The target is the dihydrolipoyllysine-residue acetyltransferase component of a bacterial pyruvate dehydrogenase complex.

Target sequence: MMVTVKLPKLGELAEMAVLLEWRCAPGDVVVEGQALAEMETDKVTTDLPSPVAGKVVELLAGIDDEMTVGDPLLRIDTA

Starting nanobody, numbered sequentially along the chain: QVQLVESGGGLVQAGGSLRLSCAASGSIFSFYTMGWYRQAPGKERELVAAITFLGSTEYADSVKGRFTISRDNAKNTVYLQMNSLKPEDTAVYYCNFEDYVSDSDSPGPDYYWGKGTPVTVSS

Structure prediction before any mutation:
């Protein structure tokens, strides 16, 4: 099953983040909790952990993109 | 559709304890954030506690040290343990789930709110 992961709140009530670096690529198999990307909020830098296990299919955002909570980040095939 | 079912509210003496539960049912992929809000009559709804799927927590200053949020991901359930209750904790408590994973590319999370469970703390 194909799912889209969107930018969540990252342990704070921050509404925006900048994508600094991807820690995965299309074709990678990831597990729940695995770091997918490094994000920077107005206060801290943190890793985005995967909410599901599966295979990364597509990255939907680019390095240095300024993003709002809820913006699409990547697609994962959980099947 | 996702439905939230709250339980555990009621009347309690100051200094007592209550444990709130909120379980989600329906078709869901994953919830990133679960939380509890409260609203007393004549006041704005305020955050009480929130917990991410990795276990990071946030608390309102007024409840730190007295309230503990936890979650059971296997049951899609969030809990609020409320200890050392005070009359100012009297409010309707609402659970909240935020889902940032879906089969759609449309921006924004899906927000889910419970109907609320009243808590009254008598002096």
């Amino acid at each position: 099953m194909m799912v889209t992961v969107k930018l969540p709140k990252l342990g704070e009530l921050a509404e925006m983040a900048v994508l600094l670096e991807w820690r995965c690529a299309p074709g990678d198999v990831v597990v729940e909790g695995q770091a997918l990307a490094e994000m920077e909020t107005d206060k801290v830098t943190t890793d985005l952990p995967s909410p599901v296990a599966g295979k990364v299919v597509e990255l939907l955002a680019g390095i240095d993109d300024e993003m709002t909570v809820g913006d699409p980040l990547l697609r994962i095939d959980t099947a | 559709q996702v439905q939230l079912v709250e339980s555990g509210g009621g009347l309690v003496q100051a200094g007592g304890s209550l444990r709130l539960s909120c379980a989600a049912s329906g078709s869901i992929f994953s919830f990133y954030t679960m939380g509890w809000y409260r609203q007393a009559p004549g006041k704005e709804r305020e955050l009480v506690a929130a917990i991410t799927f990795l276990g990071s927590t946030e608390y309102a200053d007024s409840v730190k040290g007295r309230f503990t949020i936890s979650r059971d991901n296997a049951k899609n359930t969030v809990y609020l343990q409320m200890n050392s209750l005070k009359p100012e904790d009297t409010a309707v408590y609402y659970c909240n789930f935020e889902d940032y994973v879906s089969d759609s590319d449309s921006p924004g999370p899906d927000y889910y709110w419970g109907k609320g469970t009243p808590v009254t703390v008598s002096s």

Every structure and every effect on binding described here comes from computation, not experiment.

## Mutant 1

Problem: The binder's Glu98 forms a salt bridge with target Lys9, and its Pro107 grazes target Gly70. What would you expect Glu98Trp with Pro107Glu to do to binding?

Solution: Probably weaken it, so the starting design remains the running best. Trp98 lies against Lys9 but cannot pair with its charge, and Glu107 only brushes the target. The lost salt bridge may matter, though the two substitutions cannot be separated.

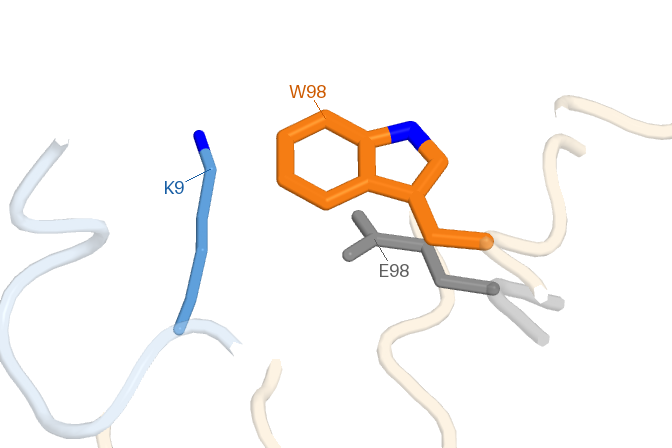
Glu98Trp beside target Lys9, with the old side chain gray, the new one orange and target residues blue. Throughout, dashed lines are the polar contacts of just the one model drawn; a bond that most other predictions lack is treated as absent in the text.

## Mutant 2

Problem: The binder's Phe53 rests on target Pro49. Its Tyr100 makes a backbone hydrogen bond with target Lys6 and nestles against Lys6, Leu7, Pro8, Val69 and Gly70. Would Phe53Ser with Tyr100Ile bind less well than the running best?

Solution: Yes, far less well by prediction. The model cannot place this binder reliably, so there are no new contacts to read. Removing both aromatic rings plausibly costs too much buried surface.

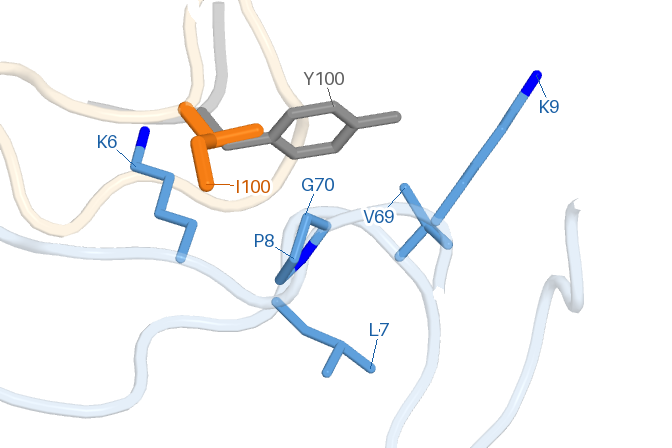
Tyr100Ile with target Lys6 to Lys9, Val69 and Gly70.

## Mutant 3

Problem: Next to Tyr100, the binder's Val101 sits against target Val3 and Pro51. By your estimate, does Tyr100Phe with Val101Tyr strengthen, weaken or preserve binding?

Solution: It weakens binding greatly, by this estimate, and no dependable arrangement of the complex emerges. Position 100 loses only a hydroxyl while 101 gains a whole ring, making crowding at 101 a reasonable but unconfirmed suspect.

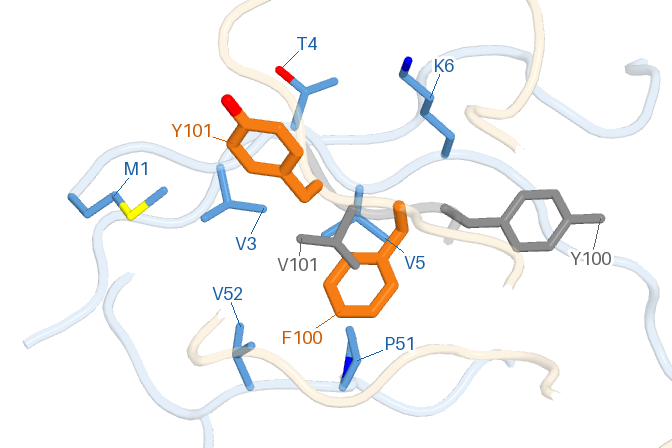
Tyr100Phe and Val101Tyr with target Val3 to Lys6 and Pro51.

## Mutant 4

Problem: The binder's Ser56 skims target Gly11, while its Tyr100 spans target Lys6 to Pro8, Val69 and Gly70. What would you expect from Ser56Asn with Tyr100Ile?

Solution: Probably weaker binding. Asn56 finds no lasting partner. Ile100 keeps the backbone hydrogen bond and touches Lys6 and Pro8, but no longer reaches Leu7, Val69 or Gly70. The shorter side chain likely leaves this patch underfilled, although Asn56 may contribute.

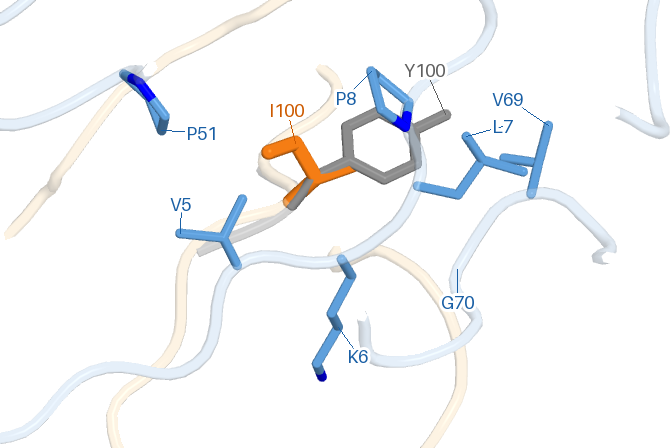
Tyr100Ile with target Lys6 to Pro8, Val69 and Gly70.

## Mutant 5

Problem: Val101Tyr now comes alone, replacing the binder valine that touches target Val3 and Pro51. Would this variant bind less well than the running best?

Solution: Yes, the predicted loss is large. Tyr101 keeps Pro51 but trades Val3 for Val5. The site seems to suit a compact side chain, and this substitution could by itself account for mutant 3.

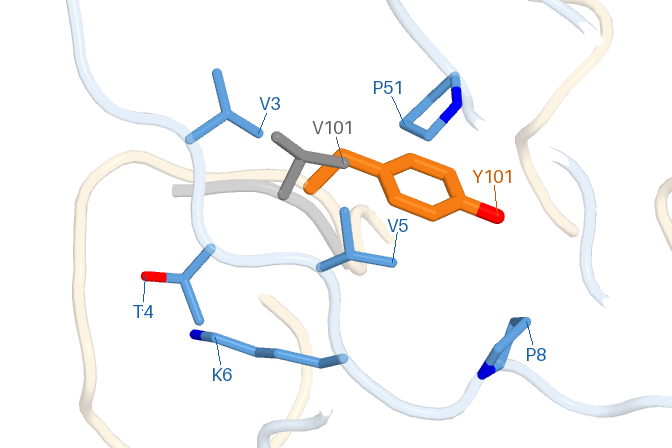
Val101Tyr with target Val3, Val5 and Pro51.

## Mutant 6

Problem: Neither Phe31 in the binder's CDR1 nor Thr57 in its CDR2 touches the target consistently. Would you estimate that Phe31Leu with Thr57Phe strengthens, weakens or preserves binding?

Solution: It strengthens binding, by this estimate, and becomes the running best. Leu31 settles against target Pro8, Leu48, Pro49 and Pro51, while the binder's Tyr32 leaves Pro8 and Pro51. Phe57 merely grazes target Glu12. Leucine's fit on this nonpolar patch is the likelier explanation, though neither substitution is tested alone.

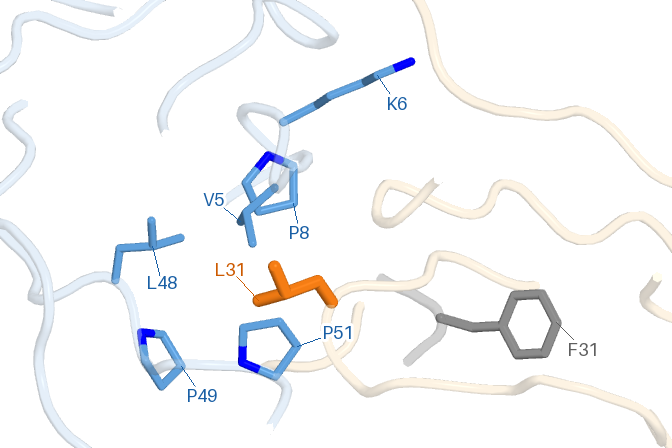
Phe31Leu, with the old binder laid onto the new pose, near target Pro8, Leu48, Pro49 and Pro51.

## Mutant 7

Problem: In the running best, the binder's Phe29 leans on target Val52. What would you expect Phe29Ser to do to binding, if anything?

Solution: Probably strengthen it, and Ser29 is carried forward into the new running best. The serine has no regular target contact, but the binder's Glu58 now meets target Leu13. Shedding the ring may let the loops settle better; the local contacts do not explain the gain.

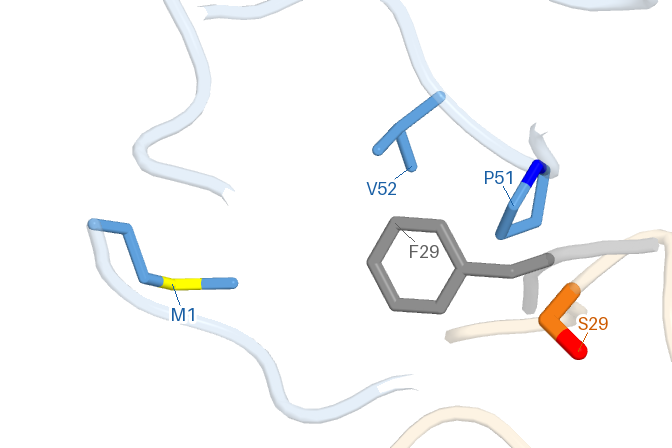
Phe29Ser with target Met1, Pro51 and Val52.

## Mutant 8

Problem: The binder's Thr33 lightly touches target Lys9, and its Ser56 lies against target Gly11. Would Thr33Leu with Ser56Trp bind less well than the running best?

Solution: Yes, less well in the model. Leu33 presses against Lys9, and Trp56 hydrogen-bonds to the backbone of target Leu10 while covering Gly11 and Glu12. However, the binder's Glu58 loses target Leu13. The added bulk may displace more useful contacts than it creates.

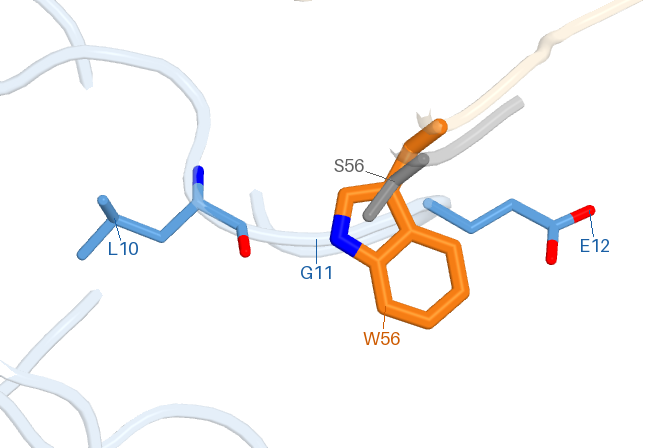
Ser56Trp with target Leu10, Gly11 and Glu12.

## Mutant 9

Problem: The binder's Tyr100 still bridges the target's Lys6 to Pro8 stretch and its Val69 and Gly70. By your estimate, does Tyr100His strengthen, weaken or preserve binding?

Solution: It weakens binding sharply, by this estimate. His100 keeps the backbone bond to Lys6 and adds a hydrogen bond to the Leu7 backbone, but its packing shrinks to Pro8. A smaller, more polar ring apparently cannot replace tyrosine's broad coverage.

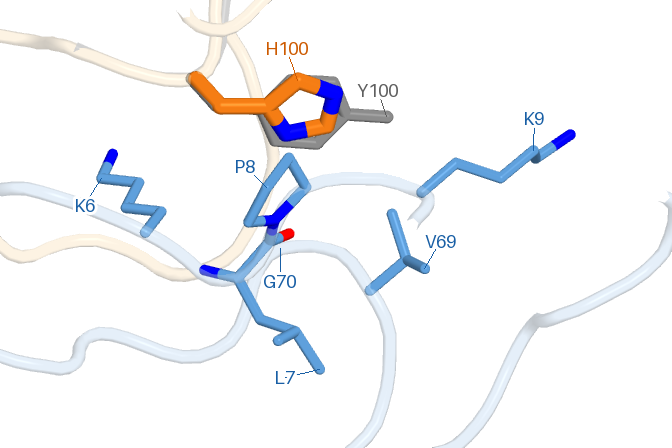
Tyr100His with target Lys6 to Lys9, Val69 and Gly70.

## Mutant 10

Problem: The binder's Phe53 now contacts target Pro8, Leu10 and Pro49, and its Gly108 backbone hydrogen-bonds to target Lys6 and Gly70. What would you expect from Phe53Leu with Gly108Ser?

Solution: Probably much weaker binding. Ser108 retains both hydrogen bonds, whereas Leu53 holds only Pro49. The binder also loses other contacts, including the salt bridge from its Glu58 to target Lys9. This points toward the missing ring, without isolating it.

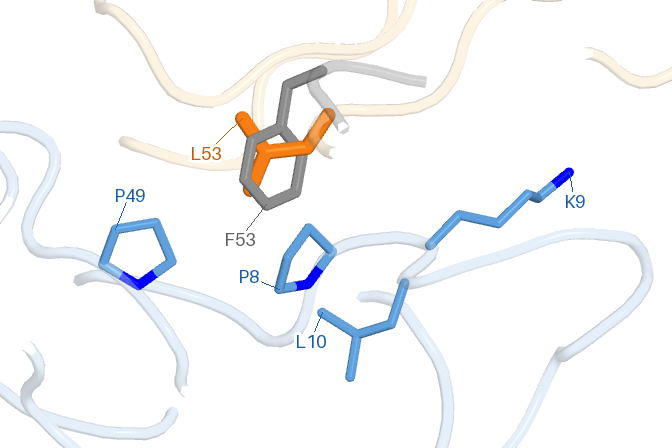
Phe53Leu with target Pro8, Lys9, Leu10 and Pro49.

## Mutant 11

Problem: Gly108Pro alters the binder residue whose backbone bonds to target Lys6 and Gly70. Would this variant bind less well than the running best?

Solution: Yes, it is predicted to bind less well. Pro108 keeps the bond to Lys6 but loses the one to Gly70, from which the binder's Tyr100 also withdraws. Proline has no backbone NH to donate, which likely explains the broken bond.

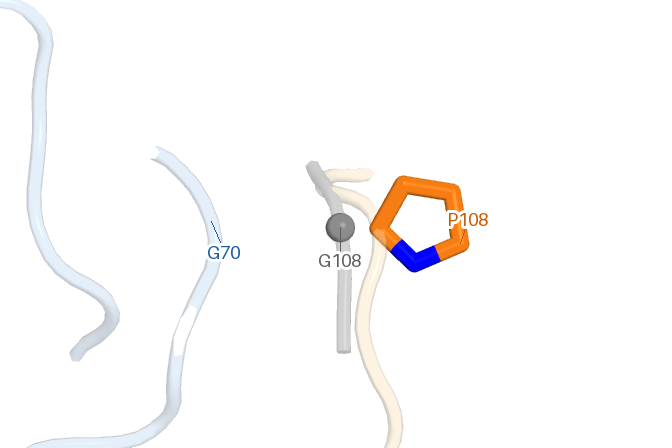
Gly108Pro beside target Gly70.

## Mutant 12

Problem: The binder's Ser102 pairs backbone to backbone with Thr4 on a target strand. Would you estimate that Ser102Gln strengthens, weakens or preserves binding?

Solution: It weakens binding, by this estimate. Gln102 keeps the pairing and also hydrogen-bonds to and lies along target Lys6, while target Lys9 switches its salt bridge from binder Glu58 to Glu98. These contacts do not readily explain the loss; a long side chain may be costly to hold here.

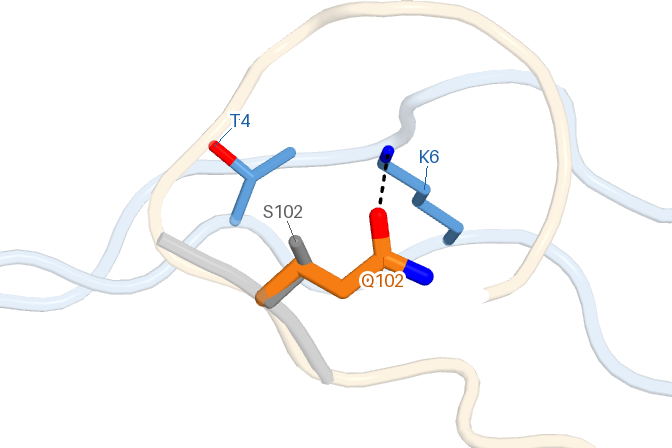
Ser102Gln with target Thr4 and Lys6.

## Mutant 13

Problem: The binder's Gly108 again starts with backbone bonds to target Lys6 and Gly70. What would you expect Gly108Val to do to binding, if anything?

Solution: Probably nothing, and the running best keeps its glycine. Val108 preserves both bonds, and the binder's Pro109 touches Gly70 as Tyr100 leaves it. Compared with proline, this suggests that backbone bonding matters more here than side-chain size.

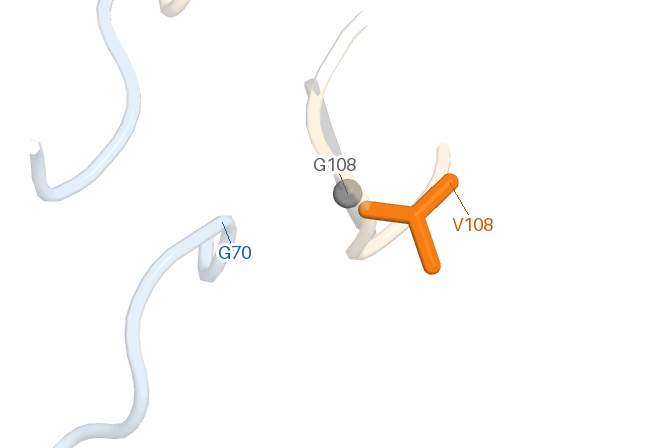
Gly108Val beside target Gly70.

## Mutant 14

Problem: Ser102Glu puts a negative charge on the binder residue paired with target Thr4. Would this variant bind less well than the running best?

Solution: Yes, less well by prediction. Glu102 keeps the pairing and forms a salt bridge with target Lys6, but the loop rearranges. Binder Ser104 leaves Lys6 for target Met2, and binder Asp105 loses its hydrogen bond to Thr4. As with glutamine, a longer side chain seems to suit this position less than serine.

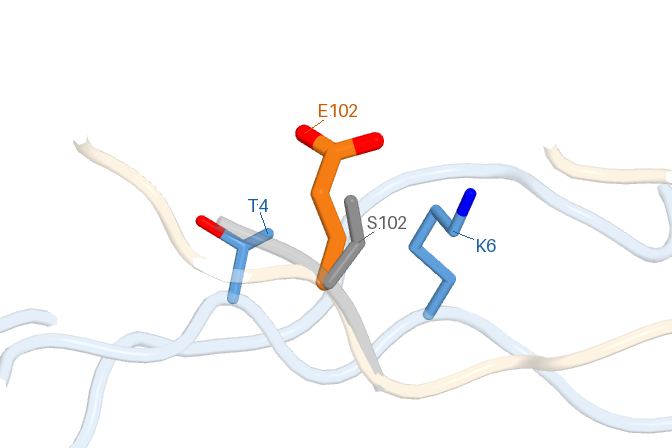
Ser102Glu with target Thr4 and Lys6.

## Mutant 15

Problem: In the running best, binder Leu31 touches target Pro49 and Pro51, and binder Val101 touches target Val3 and Pro51. By your estimate, does Leu31Phe with Val101Leu strengthen, weaken or preserve binding?

Solution: It weakens binding greatly, by this estimate. Both new side chains reach target Val5, and Phe31 also meets Pro8 and Leu48, but the binder's Phe53 loses target Leu10 and Pro49. Two larger residues around Pro51 may overfill the patch and push Phe53 away.

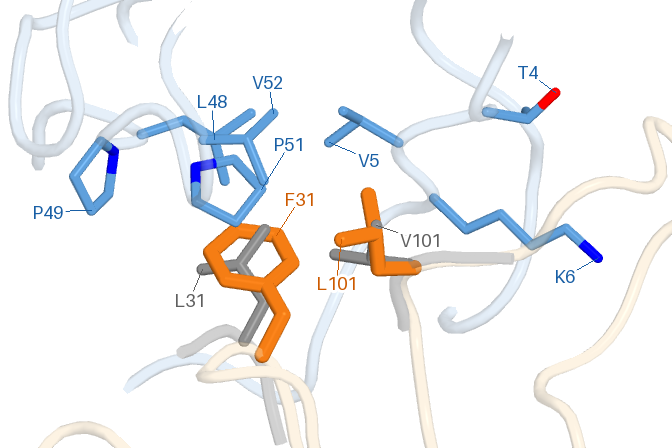
Leu31Phe and Val101Leu with target Val5, Leu48, Pro49 and Pro51.

## Mutant 16

Problem: Thr52, in the binder's CDR2, rests against target Lys9. What would you expect Thr52Tyr to do to binding?

Solution: Probably weaken it a great deal. Tyr52 extends across target Lys9, Gly11 and Glu12, but binder Leu31, Ser56 and Glu58 lose their respective contacts with target Pro49, Gly11 and Leu13. The ring appears too large to sit beside this target loop without shifting its neighbors.

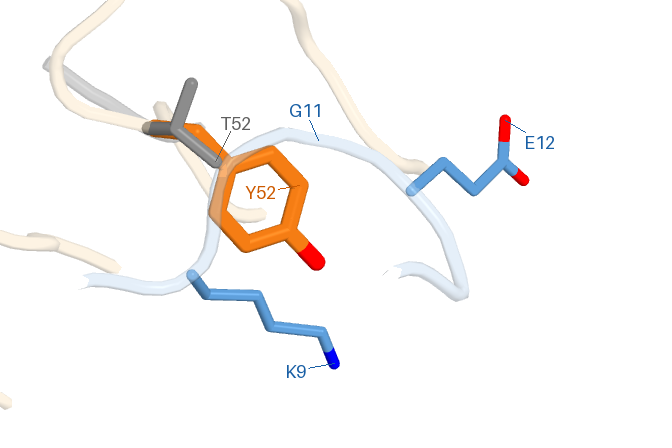
Thr52Tyr with target Lys9, Gly11 and Glu12.

## Mutant 17

Problem: The binder's Leu31 lies on target Pro49 and Pro51, and its Pro107 just reaches target Gly70 and Pro72. Would Leu31Phe with Pro107Leu bind less well than the running best?

Solution: Yes, the model expects weaker binding. Leu107 sits against Pro72, and Phe31 spreads onto target Val5, Pro8 and Leu48. As in mutant 15, the binder's Phe53 loses Pro49, which suggests that the two rings compete for room, though Leu107 may share the blame.

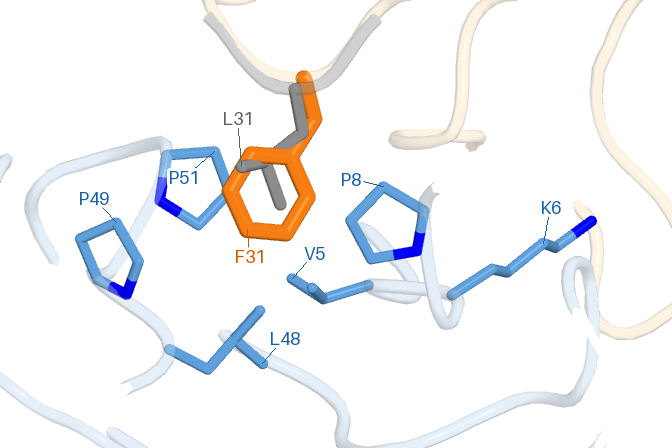
Leu31Phe with target Val5, Pro8, Leu48, Pro49 and Pro51.

## Mutant 18

Problem: The binder's Thr52 touches target Lys9, and its Tyr100 covers target Lys6 to Pro8, Val69 and Gly70. Would you estimate that Thr52Val with Tyr100Gln strengthens, weakens or preserves binding?

Solution: It weakens binding severely, by this estimate, and the binder's placement becomes uncertain. Losing tyrosine's broad ring is a likely cause, given the histidine result, but the effect of Val52 is unknown.

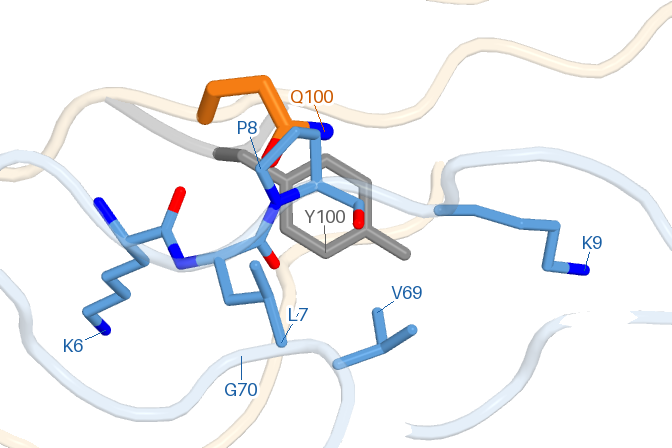
Tyr100Gln with target Lys6 to Lys9, Val69 and Gly70.

## Mutant 19

Problem: The binder's Thr52 lies against target Lys9, and its Ser106 backbone hydrogen-bonds to target Lys6. What would you expect from Thr52Asn with Ser106Glu?

Solution: Probably stronger binding, and both substitutions enter the running best. Asn52 hydrogen-bonds to the backbone of target Lys9 and Leu10 and touches Leu13. Glu106 keeps the bond to Lys6, and binder Glu98 replaces Glu58 in the salt bridge with Lys9. A small amide plausibly suits the loop's exposed backbone, though Glu106 may also help by adding negative charge near Lys6.

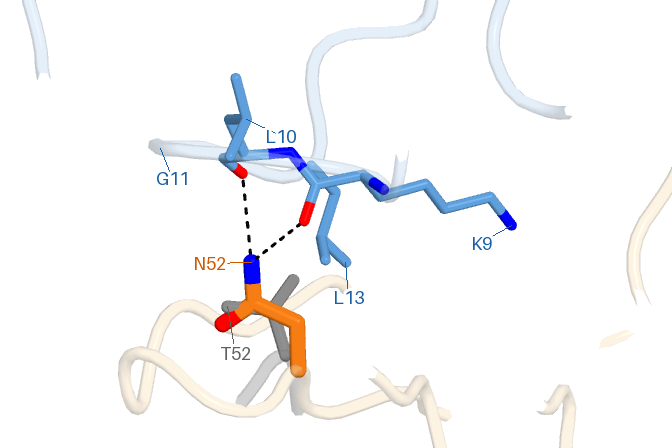
Thr52Asn with target Lys9, Leu10, Gly11 and Leu13.

## What the target wants

The best design overall is mutant 19, carrying Phe29Ser, Phe31Leu, Thr52Asn, Thr57Phe and Ser106Glu. It is predicted to bind far better than the starting design, with a confidently modelled interface.

Final sequence: QVQLVESGGGLVQAGGSLRLSCAASGSISSLYTMGWYRQAPGKERELVAAINFLGSFEYADSVKGRFTISRDNAKNTVYLQMNSLKPEDTAVYYCNFEDYVSDSDEPGPDYYWGKGTPVTVSS

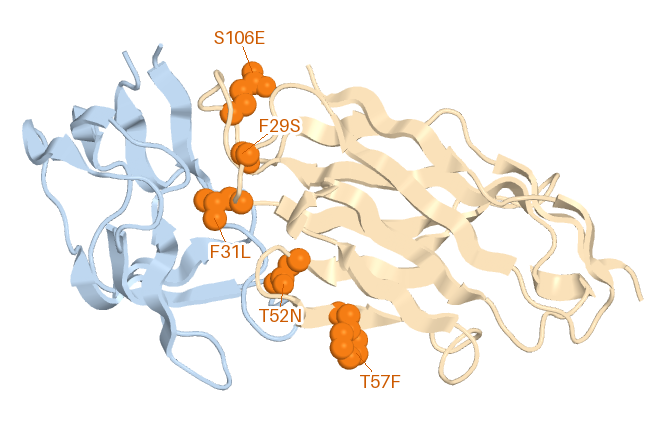
The whole final complex, with the target pale blue, the binder pale orange and the side chains that differ from the start as orange spheres.

The predictions favor a CDR3 that grips the target through its backbone. Binder positions 100 and 102 pair with target Lys6 and Thr4, positions 104, 106 and 108 also bond to Lys6, and 108 bonds to Gly70. Tyrosine is preferred at 100, compact valine at 101 and small serine at 102, while 108 accepts glycine or valine. The binder's acidic Glu98 and Asp105 meet target Lys9 and Arg75.

On the nonpolar surface around target Pro8, Pro49 and Pro51, the predictions favor leucine at binder position 31 beside phenylalanine at 53, with serine preferred to phenylalanine at 29. Along the target's Lys9 to Leu13 loop, they favor small polar residues, with asparagine at 52 and serine at 56. The preferences at 31, 53 and 56, and for asparagine at 52, rest on paired substitutions and are less certain.

The predictions argue against shrinking Tyr100, placing large rings at binder positions 52 or 101, lengthening 102 and putting proline at 108. Added contacts often come with weaker predicted binding when neighboring residues lose theirs.